# Designing a minibinder against a CT398-like coiled coil hairpin

The target is a CT398-like coiled coil hairpin domain-containing protein from Brevibacterium.

Target sequence: MTANTTILSTDEQQALNDWIETAAASRKTEHEAKQTELIARLRQLAGEHQATAAMLKELEAAQAGYRKQAAEIDADVEARSTRIEQMRDALNSGEGLTSRDLVALQSDIDTAIAAKGERENDQLEVMGEIDDLTERISTVTEDLNQIAATGKQLQAERAERAAELQSRSEELAAKRQQIASQLPGPIGSRLMQAFAAGQPTAAHVSAGSCGSCGSQISAMTIDRLGASGSGATADCDECGALLLHA

Starting binder: MKKDMSEEEIIKYLKEAYKEIKKEYGSEKAFDKFIEFLKEFFEDDEDLAYHYLFKVIQNSDDDFFD

Modelled complex:
Amino acid sequence: MTANTTILSTDEQQALNDWIETAAASRKTEHEAKQTELIARLRQLAGEHQATAAMLKELEAAQAGYRKQAAEIDADVEARSTRIEQMRDALNSGEGLTSRDLVALQSDIDTAIAAKGERENDQLEVMGEIDDLTERISTVTEDLNQIAATGKQLQAERAERAAELQSRSEELAAKRQQIASQLPGPIGSRLMQAFAAGQPTAAHVSAGSCGSCGSQISAMTIDRLGASGSGATADCDECGALLLHA
Amino acid sequence: MKKDMSEEEIIKYLKEAYKEIKKEYGSEKAFDKFIEFLKEFFEDDEDLAYHYLFKVIQNSDDDFFD
């Protein structure tokens, strides 16, 4: 109950007004340093990143499947080519074959060539699917890189603002110390200790309410504060802030 | 580099690293220090660092970075 007996000079009242403003600016700077909106935007980007990365993984798996199929078709086409060459060699030698045998072998060669052609069509179709997926993978990869670039830009903005807010916080801390030295020793110490503890320090009474916590001030406490400019102080019964009449 | 670690193991490691950074530097500075850590962990591959930042964010509770 330190304020009941202390009447502040005009200069000390101005110092307390300056404290109230400086402490409010200090608390606002502490709040802005959290930058919760920028973190929320990073969380939104993380969701977009996850969805896009999942799509890329699906596209890559699909392409890997087609590449395996293409390798199987390539091997089949090669085997068919080898078999056709063997049949052509047998036809050209003619050894041990009747005229009927030669006609049958030519027919088998023609059938094998047609069947190989169908596998070559399959080969072209699978390569087309691979090419389509290559283009889609490139697009989705670019999207992922753009999401990462956006995150980098948001973090750079956050880091720059954090540095500005740190500098302002240091300037405000020095100002709080200076102001506290202009007040009676017990009051200056009280304000510095309450601020360091994260507690209400001082406030004006406005419309019968504590400017710090918003609680209604008792009629007895209002009476102790007297007229504006008197220099009388009192404590808020709810939050403990040192009160001064606005 | 953590060449033999799975993606899940990397994410888990990075989440624990954030908790240690938060203990050392406090809540206000922890995120910036974590970004520096990610850049070093991935040997200046900033694209990879930010891809993993997003993976850690997505695999964490909403208040993990508070």
């Amino acid at each position: 109950m330190t304020a009941n007996t202390t009447i502040l000079s005009t200069d000390e009242q101005q110092a307390l007004n300056d404290w109230i403003e400086t402490a409010a600016a200090s608390r606002k700077t502490e709040h802005e340093a959290k930058q919760t909106e920028l973190i929320a935007r990073l969380r939104q980007l993380a969701g977009e990143h996850q969805a896009t990365a999942a799509m890329l993984k699906e596209l890559e798996a699909a392409q890997a499947g087609y590449r395996k199929q293409a390798a199987e078709i390539d091997a089949d086409v090669e085997a068919r080519s080898t078999r056709i060459e063997q049949m052509r060699d047998a036809l050209n030698s003619g050894e041990g074959l009747t005229s009927r045998d030669l006609v049958a072998l030519q027919s088998d060669i023609d059938t094998a060539i047609a069947a190989k052609g169908e596998r070559e069509n399959d080969q072209l179709e699978v390569m087309g699917e691979i090419d389509d997926l290559t283009e889609r993978i490139s697009t989705v990869t670019e999207d992922l890189n753009q999401i990462a670039a956006t995150g980098k830009q948001l973090q750079a903005e956050r880091a720059e603002r954090a540095a500005e807010l740190q500098s302002r916080s240091e300037e405000l801390a020095a100002k709080r110390q200076q102001i506290a030295s202009q007040l009676p020793g017990p009051i200056g110490s009280r304000l510095m200790q309450a601020f360091a503890a994260g507690q209400p320090t001082a406030a004006h009474v406005s419309a019968g309410s504590c400017g710090s916590c918003g609680s209604q001030i008792s009629a007895m406490t209002i009476d102790r504060l007297g007229a504006s400019g008197s220099g009388a102080t009192a404590d808020c019964d709810e939050c403990g802030a040192l009160l001064l009449h606005a | 580099m953590k060449k033999d670690m799975s993606e899940e193991e990397i994410i888990k490691y990075l989440k624990e690293a954030y908790k240690e950074i938060k203990k050392e530097y406090g809540s206000e500075k922890a995120f910036d220090k974590f970004i520096e850590f990610l850049k070093e962990f991935f040997e200046d591959d900033e694209d990879l660092a930010y891809h993993y930042l997003f993976k850690v964010i997505q695999n964490s509770d909403d208040d993990f970075f508070d």

All structures and effects on binding here are computational predictions, not measurements.

## Binder helix 2 and the preceding loop

The first mutant, F31T + D32W, changed neighbours in binder helix 2. Neither had defined contacts, since the starting design could not be placed reliably on the target. Predicted affinity fell. The mutant also lacked a trustworthy pose, leaving no contacts to explain why.

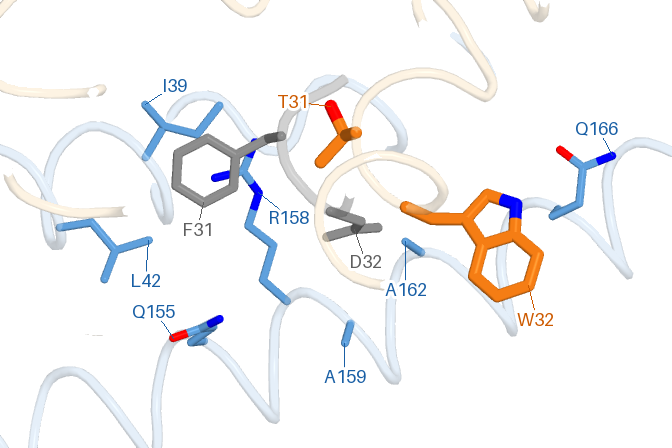
F31T + D32W near target Q155 and R158, with old side chains gray, new ones orange and target residues blue. Dashes in these pictures mark polar contacts in a single prediction; the description keeps to bonds found in a majority of the models.

E28Q + F31L altered a loop residue and helix 2, again with no known contacts to begin from. Predicted affinity rose sharply, and this became the incumbent, the design to beat. A definite pose emerged, with binder L31 against target Q155 and R158, and binder Q28 grazing target R158 and Q166. Leucine may suit the aliphatic stems of those polar side chains, though neither swap was isolated.

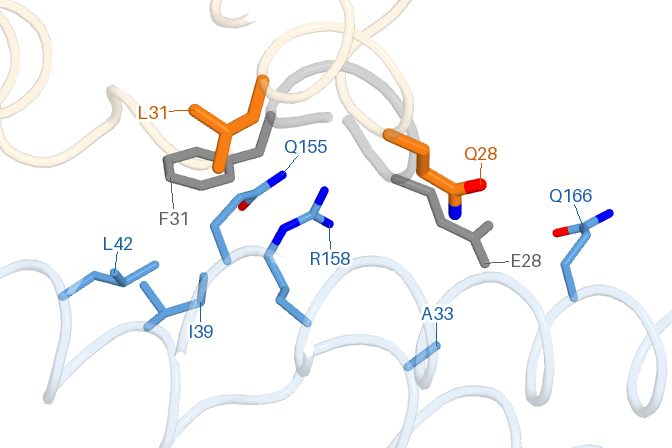
E28Q + F31L beside target Q155, R158 and Q166.

## Helix 3 and the tail

In K55N + F65W, the helix 3 lysine had rested on target H49, and the tail phenylalanine on target I39, L42 and R43. The pair was predicted to be highly deleterious. No reliable pose survived. Tryptophan may be too large for that patch, or asparagine too short to reach the histidine.

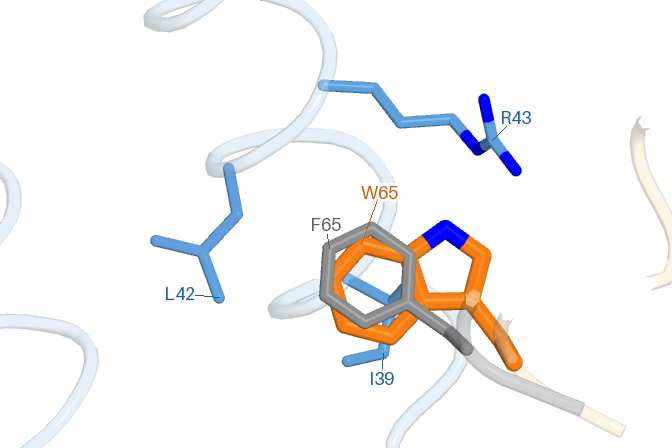
F65W with target I39, L42 and R43.

D47G + F54Y lay within helix 3. Binder D47 had brushed target A148, while F54 sat among target L42, L45, A46, H49, I147 and G151. Predicted affinity decreased. The glycine made no lasting contact, and the tyrosine hydrogen-bonded to the backbone of target I147 but left L42 and G151. Binder H51 lost its bond to target N145. The hydroxyl may have shifted the helix, or glycine may have loosened it.

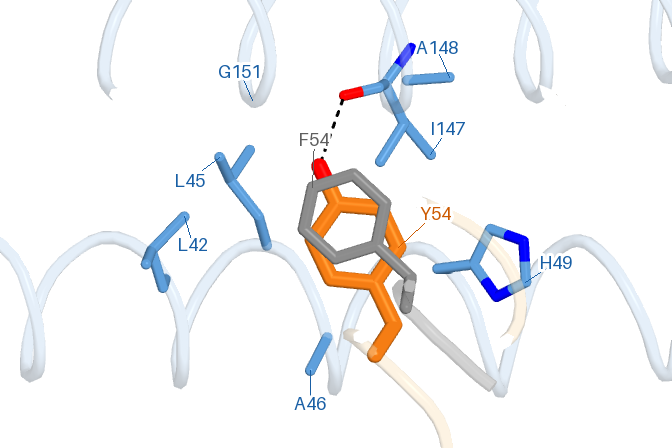
F54Y amid target L45, A46, H49 and I147.

## Around target R158 and N145

Q28E + D32Y changed the loop glutamine skimming target R158 and Q166, and an aspartate that hydrogen-bonded to target Q155 and formed a salt bridge with R158. This was expected to reduce affinity greatly. Docking became uncertain. Losing the charge pair is a plausible cause, but the return of binder E28 could also matter.

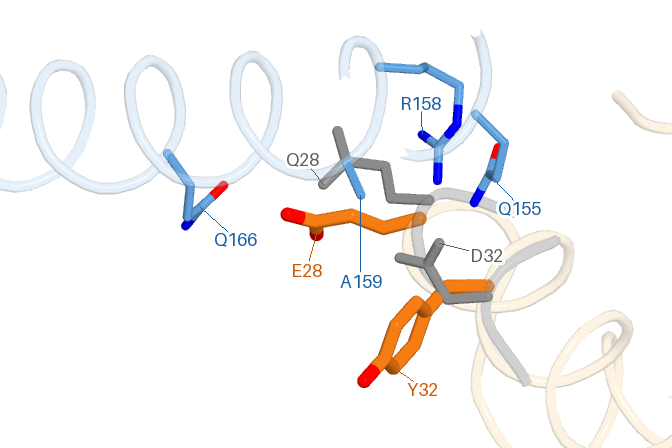
Q28E + D32Y laid onto the incumbent's pose, near target Q155, R158 and Q166.

L31F + D47N replaced the leucine touching target Q155 and R158 and the aspartate near target A148. The combination was predicted to be harmful. Binder F31 touched target L42 and R158, and N47 hydrogen-bonded to target N145, but binder F65 slipped off target I39 and R43. The larger ring may have displaced the tail.

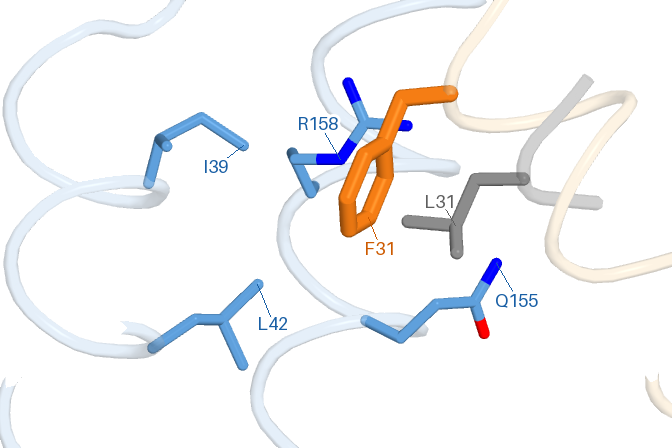
L31F with target L42, Q155 and R158.

D47K + L53F revisited that lightly engaged aspartate, along with a helix 3 leucine that had no persistent target contact. Predicted affinity increased, and the mutant became the incumbent. Binder K47 lay against target N145, Q28 gained a hydrogen bond to target Q166, and F53 stayed off the target. Lysine's reach may have helped, although an indirect effect of F53 is also possible.

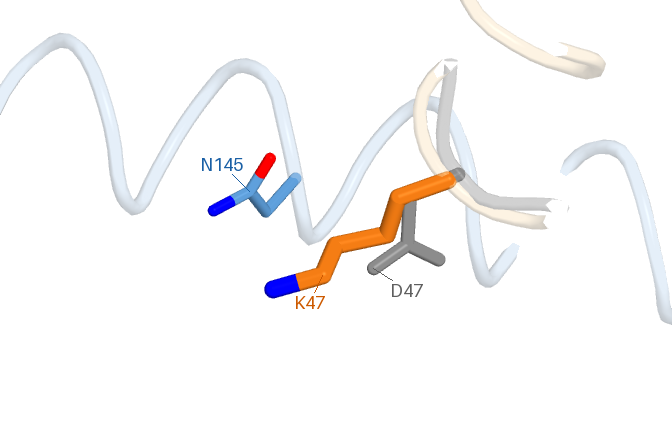
D47K beside target N145.

## Polar contacts along the interface

D32L + D62E changed the aspartate bonded to target Q155 and R158, and a tail residue whose backbone hydrogen-bonded to target R43. Predicted affinity fell steeply. The binder had no dependable placement. Leucine cannot form a salt bridge, so this second replacement of binder D32 suggests that its charge matters, though E62 may have contributed.

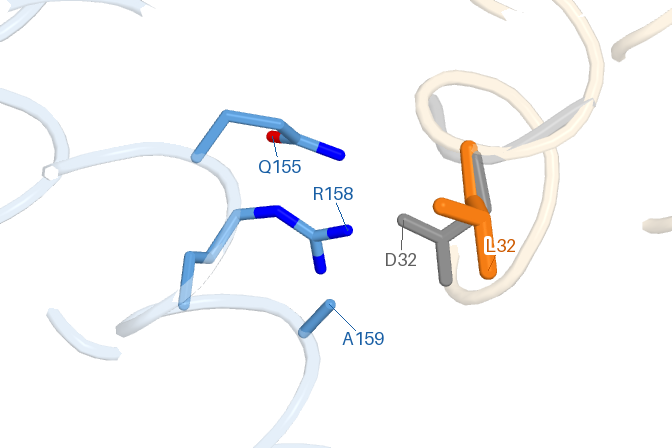
D32L laid onto the incumbent's pose, near target Q155 and R158.

F54L + Q58L involved the helix 3 ring nestled by target L45 and I147, and a glutamine that touched target A46 and hydrogen-bonded to target Q50 and the G47 backbone. The swaps were predicted to be very harmful. Binder L54 kept target L45, A46, H49 and I147, while L58 still touched target A46 and Q50 but made neither hydrogen bond. The missing amide was a likely cost.

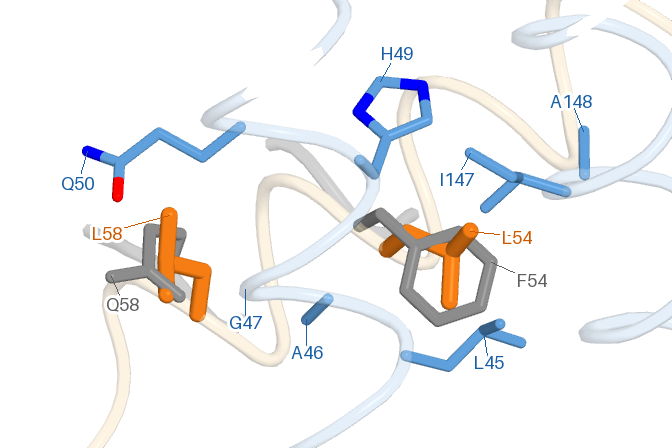
F54L + Q58L with target L45, A46, G47, H49, Q50 and I147.

S27A + Q58L paired the same glutamine swap with one at a loop serine that had no stable target contact. Again, predicted affinity dropped substantially. Binder A27 remained unengaged, L58 lacked the glutamine's bonds, and binder Q28 and H51 lost theirs to target Q166 and N145. Two setbacks sharing Q58L suggest that this site needs a polar group.

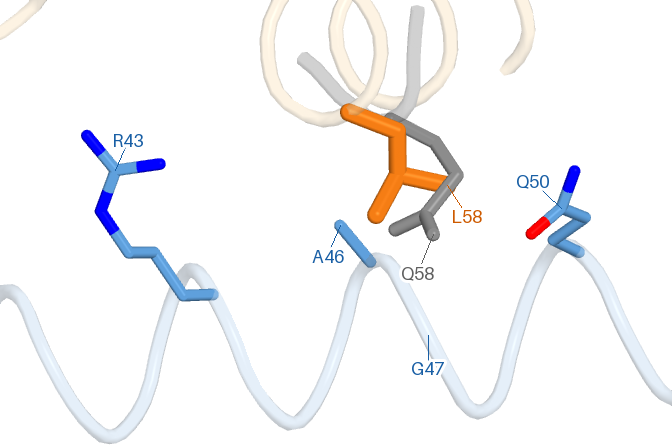
Q58L near target A46, G47 and Q50.

## Aromatic positions in helix 3 and the tail

Y50W + D62A changed a helix 3 tyrosine lying on target A148, G151 and K152, and the tail aspartate whose backbone bound target R43. A large loss of affinity was predicted. The model no longer settled on a pose. Alanine retains the backbone groups, so the contacts offer no simple explanation, but binder D62 might help shape the tail or attract the arginine.

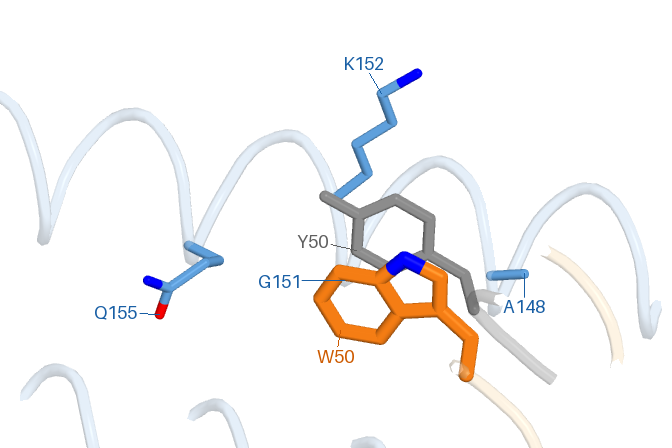
Y50W with target A148, G151, K152 and Q155.

F54W + F65V enlarged the ring between target L45 and I147 and shrank the one covering target I39, L42 and R43. Together they were predicted to be strongly deleterious. No credible pose remained. Tryptophan could crowd the first site, and valine could leave the second underfilled.

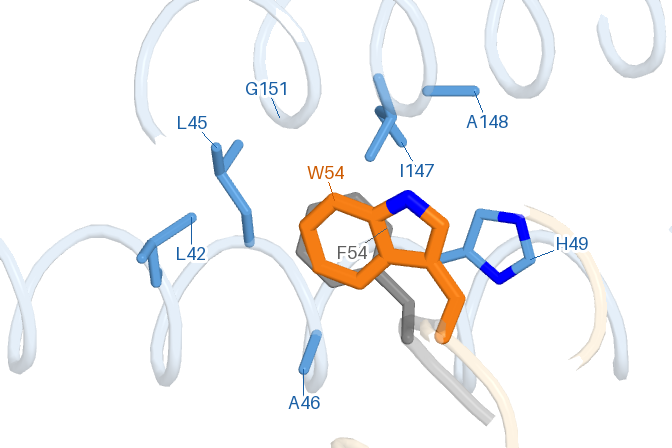
F54W among target L42, L45, A46, H49 and I147.

Y50W + F54L changed the tyrosine over target A148, G151 and K152 and the phenylalanine beside target L45 and I147. This was expected to enhance affinity, and it became the incumbent. Binder W50 spanned target A148, K152 and Q155, while L54 met target L45, A46, H49 and I147. Binder F53 reached target Q155 and I57 reached target R43, though K47 left target N145. A broader ring and a smaller neighbour may seat the helix better. Both swaps had appeared in losing mutants, which casts suspicion on their earlier partners, D62A and Q58L.

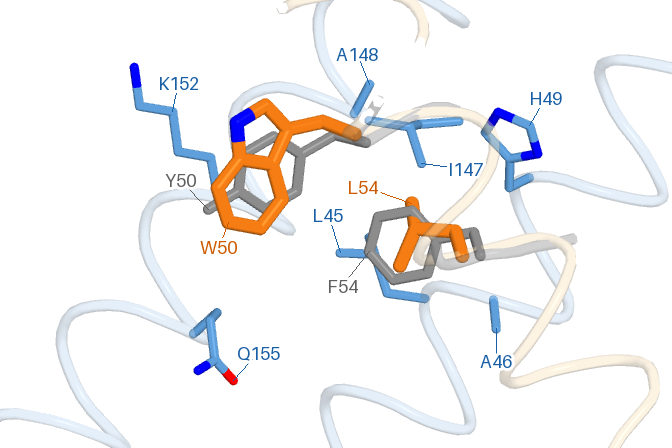
Y50W + F54L with target L45, A46, H49, I147, A148, K152 and Q155.

Q28T + F65Y altered the glutamine bonded to target Q166 and the tail ring on target I39, L42 and R43. Predicted affinity decreased dramatically. The binder's position became unreliable. Threonine may be too short for the bond, or the tyrosine hydroxyl may suit the largely nonpolar patch poorly.

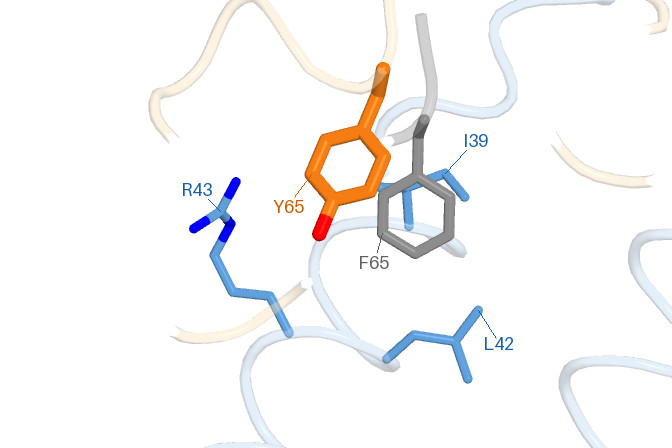
F65Y beside target I39, L42 and R43.

## Nonpolar contacts of the two helices

In H51F + L54E, the helix 3 histidine had hydrogen-bonded to target H49 and N145 and touched L144 and A148, while the leucine lay by target L45 and I147. The pair was expected to reduce affinity. The binder docked differently, with F51 disengaged and E54 touching target I39 and forming a salt bridge with R43. Lost histidine bonds and the cost of burying a charge probably disfavoured the old pose.

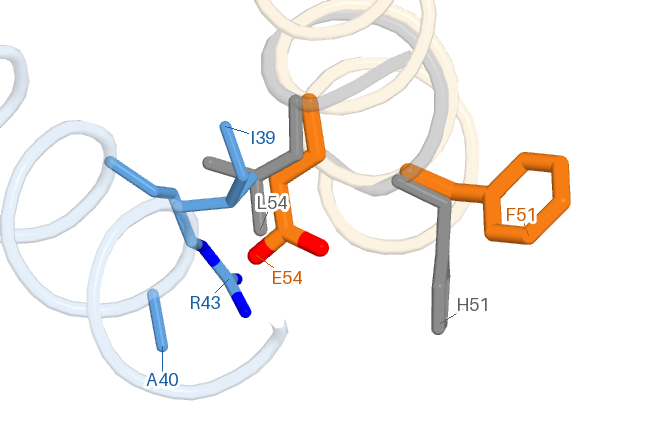
H51F + L54E near target I39 and R43, with the old binder laid onto the new pose.

L31E + I35L changed two helix 2 residues resting on target Q155, with L31 also touching target R158. Predicted affinity fell a long way. No convincing pose was found, despite the chance for glutamate to pair with the arginine. Position 31 may need nonpolar contact more than charge, or isoleucine's shape may matter at 35.

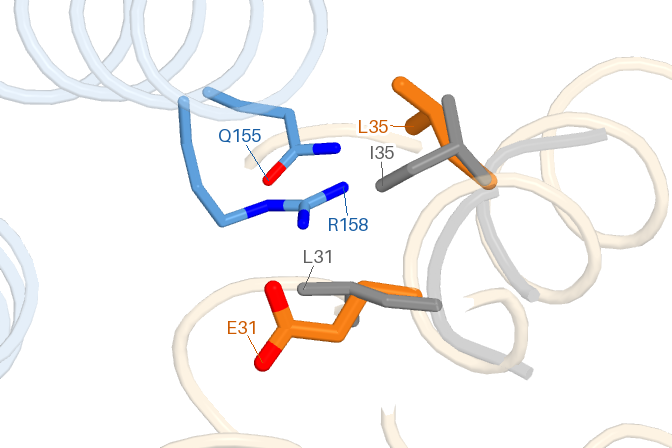
L31E + I35L laid onto the incumbent's pose, near target Q155 and R158.

## What the target wants

The best design carried E28Q + F31L + D47K + Y50W + L53F + F54L. It had a confidently modelled interface and far higher predicted affinity than the start.

Best binder: MKKDMSEEEIIKYLKEAYKEIKKEYGSQKALDKFIEFLKEFFEDDEKLAWHYFLKVIQNSDDDFFD

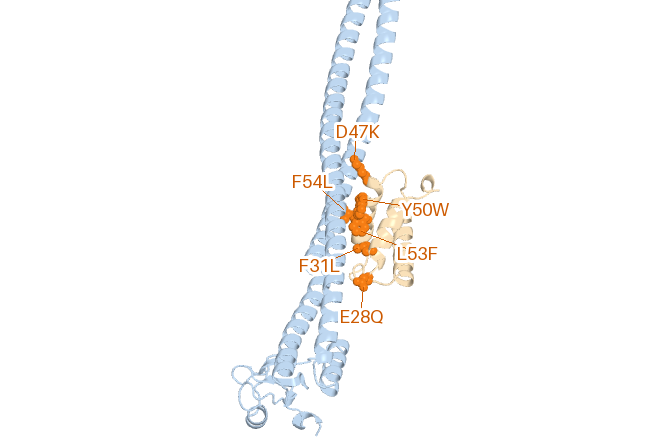
The final complex, with the target pale blue, the binder pale orange and changed side chains as orange spheres.

Because swaps came in pairs, preferences at single positions remain inferences. Along binder helix 3, the predictions favor a broad aromatic at 50 over target A148, K152 and Q155, and a medium-sized hydrophobe at 54 against target L45, A46, H49 and I147. They also favor hydrogen-bonding side chains close by: binder H51 for target H49 and N145, and binder Q58 for target G47 and Q50.

Around target Q155, R158 and Q166, the predictions favor binder Q28 for hydrogen bonding, L31 and I35 for nonpolar contact, and D32 for its salt bridge. In the tail, they favor keeping binder D62 by target R43 and F65 on target I39, L42 and R43.

The changes they suggest avoiding are charge at binder 31 or 54, rings larger than phenylalanine at 54, loss of the polar groups at 32, 51 or 58, and resizing the ring at 65.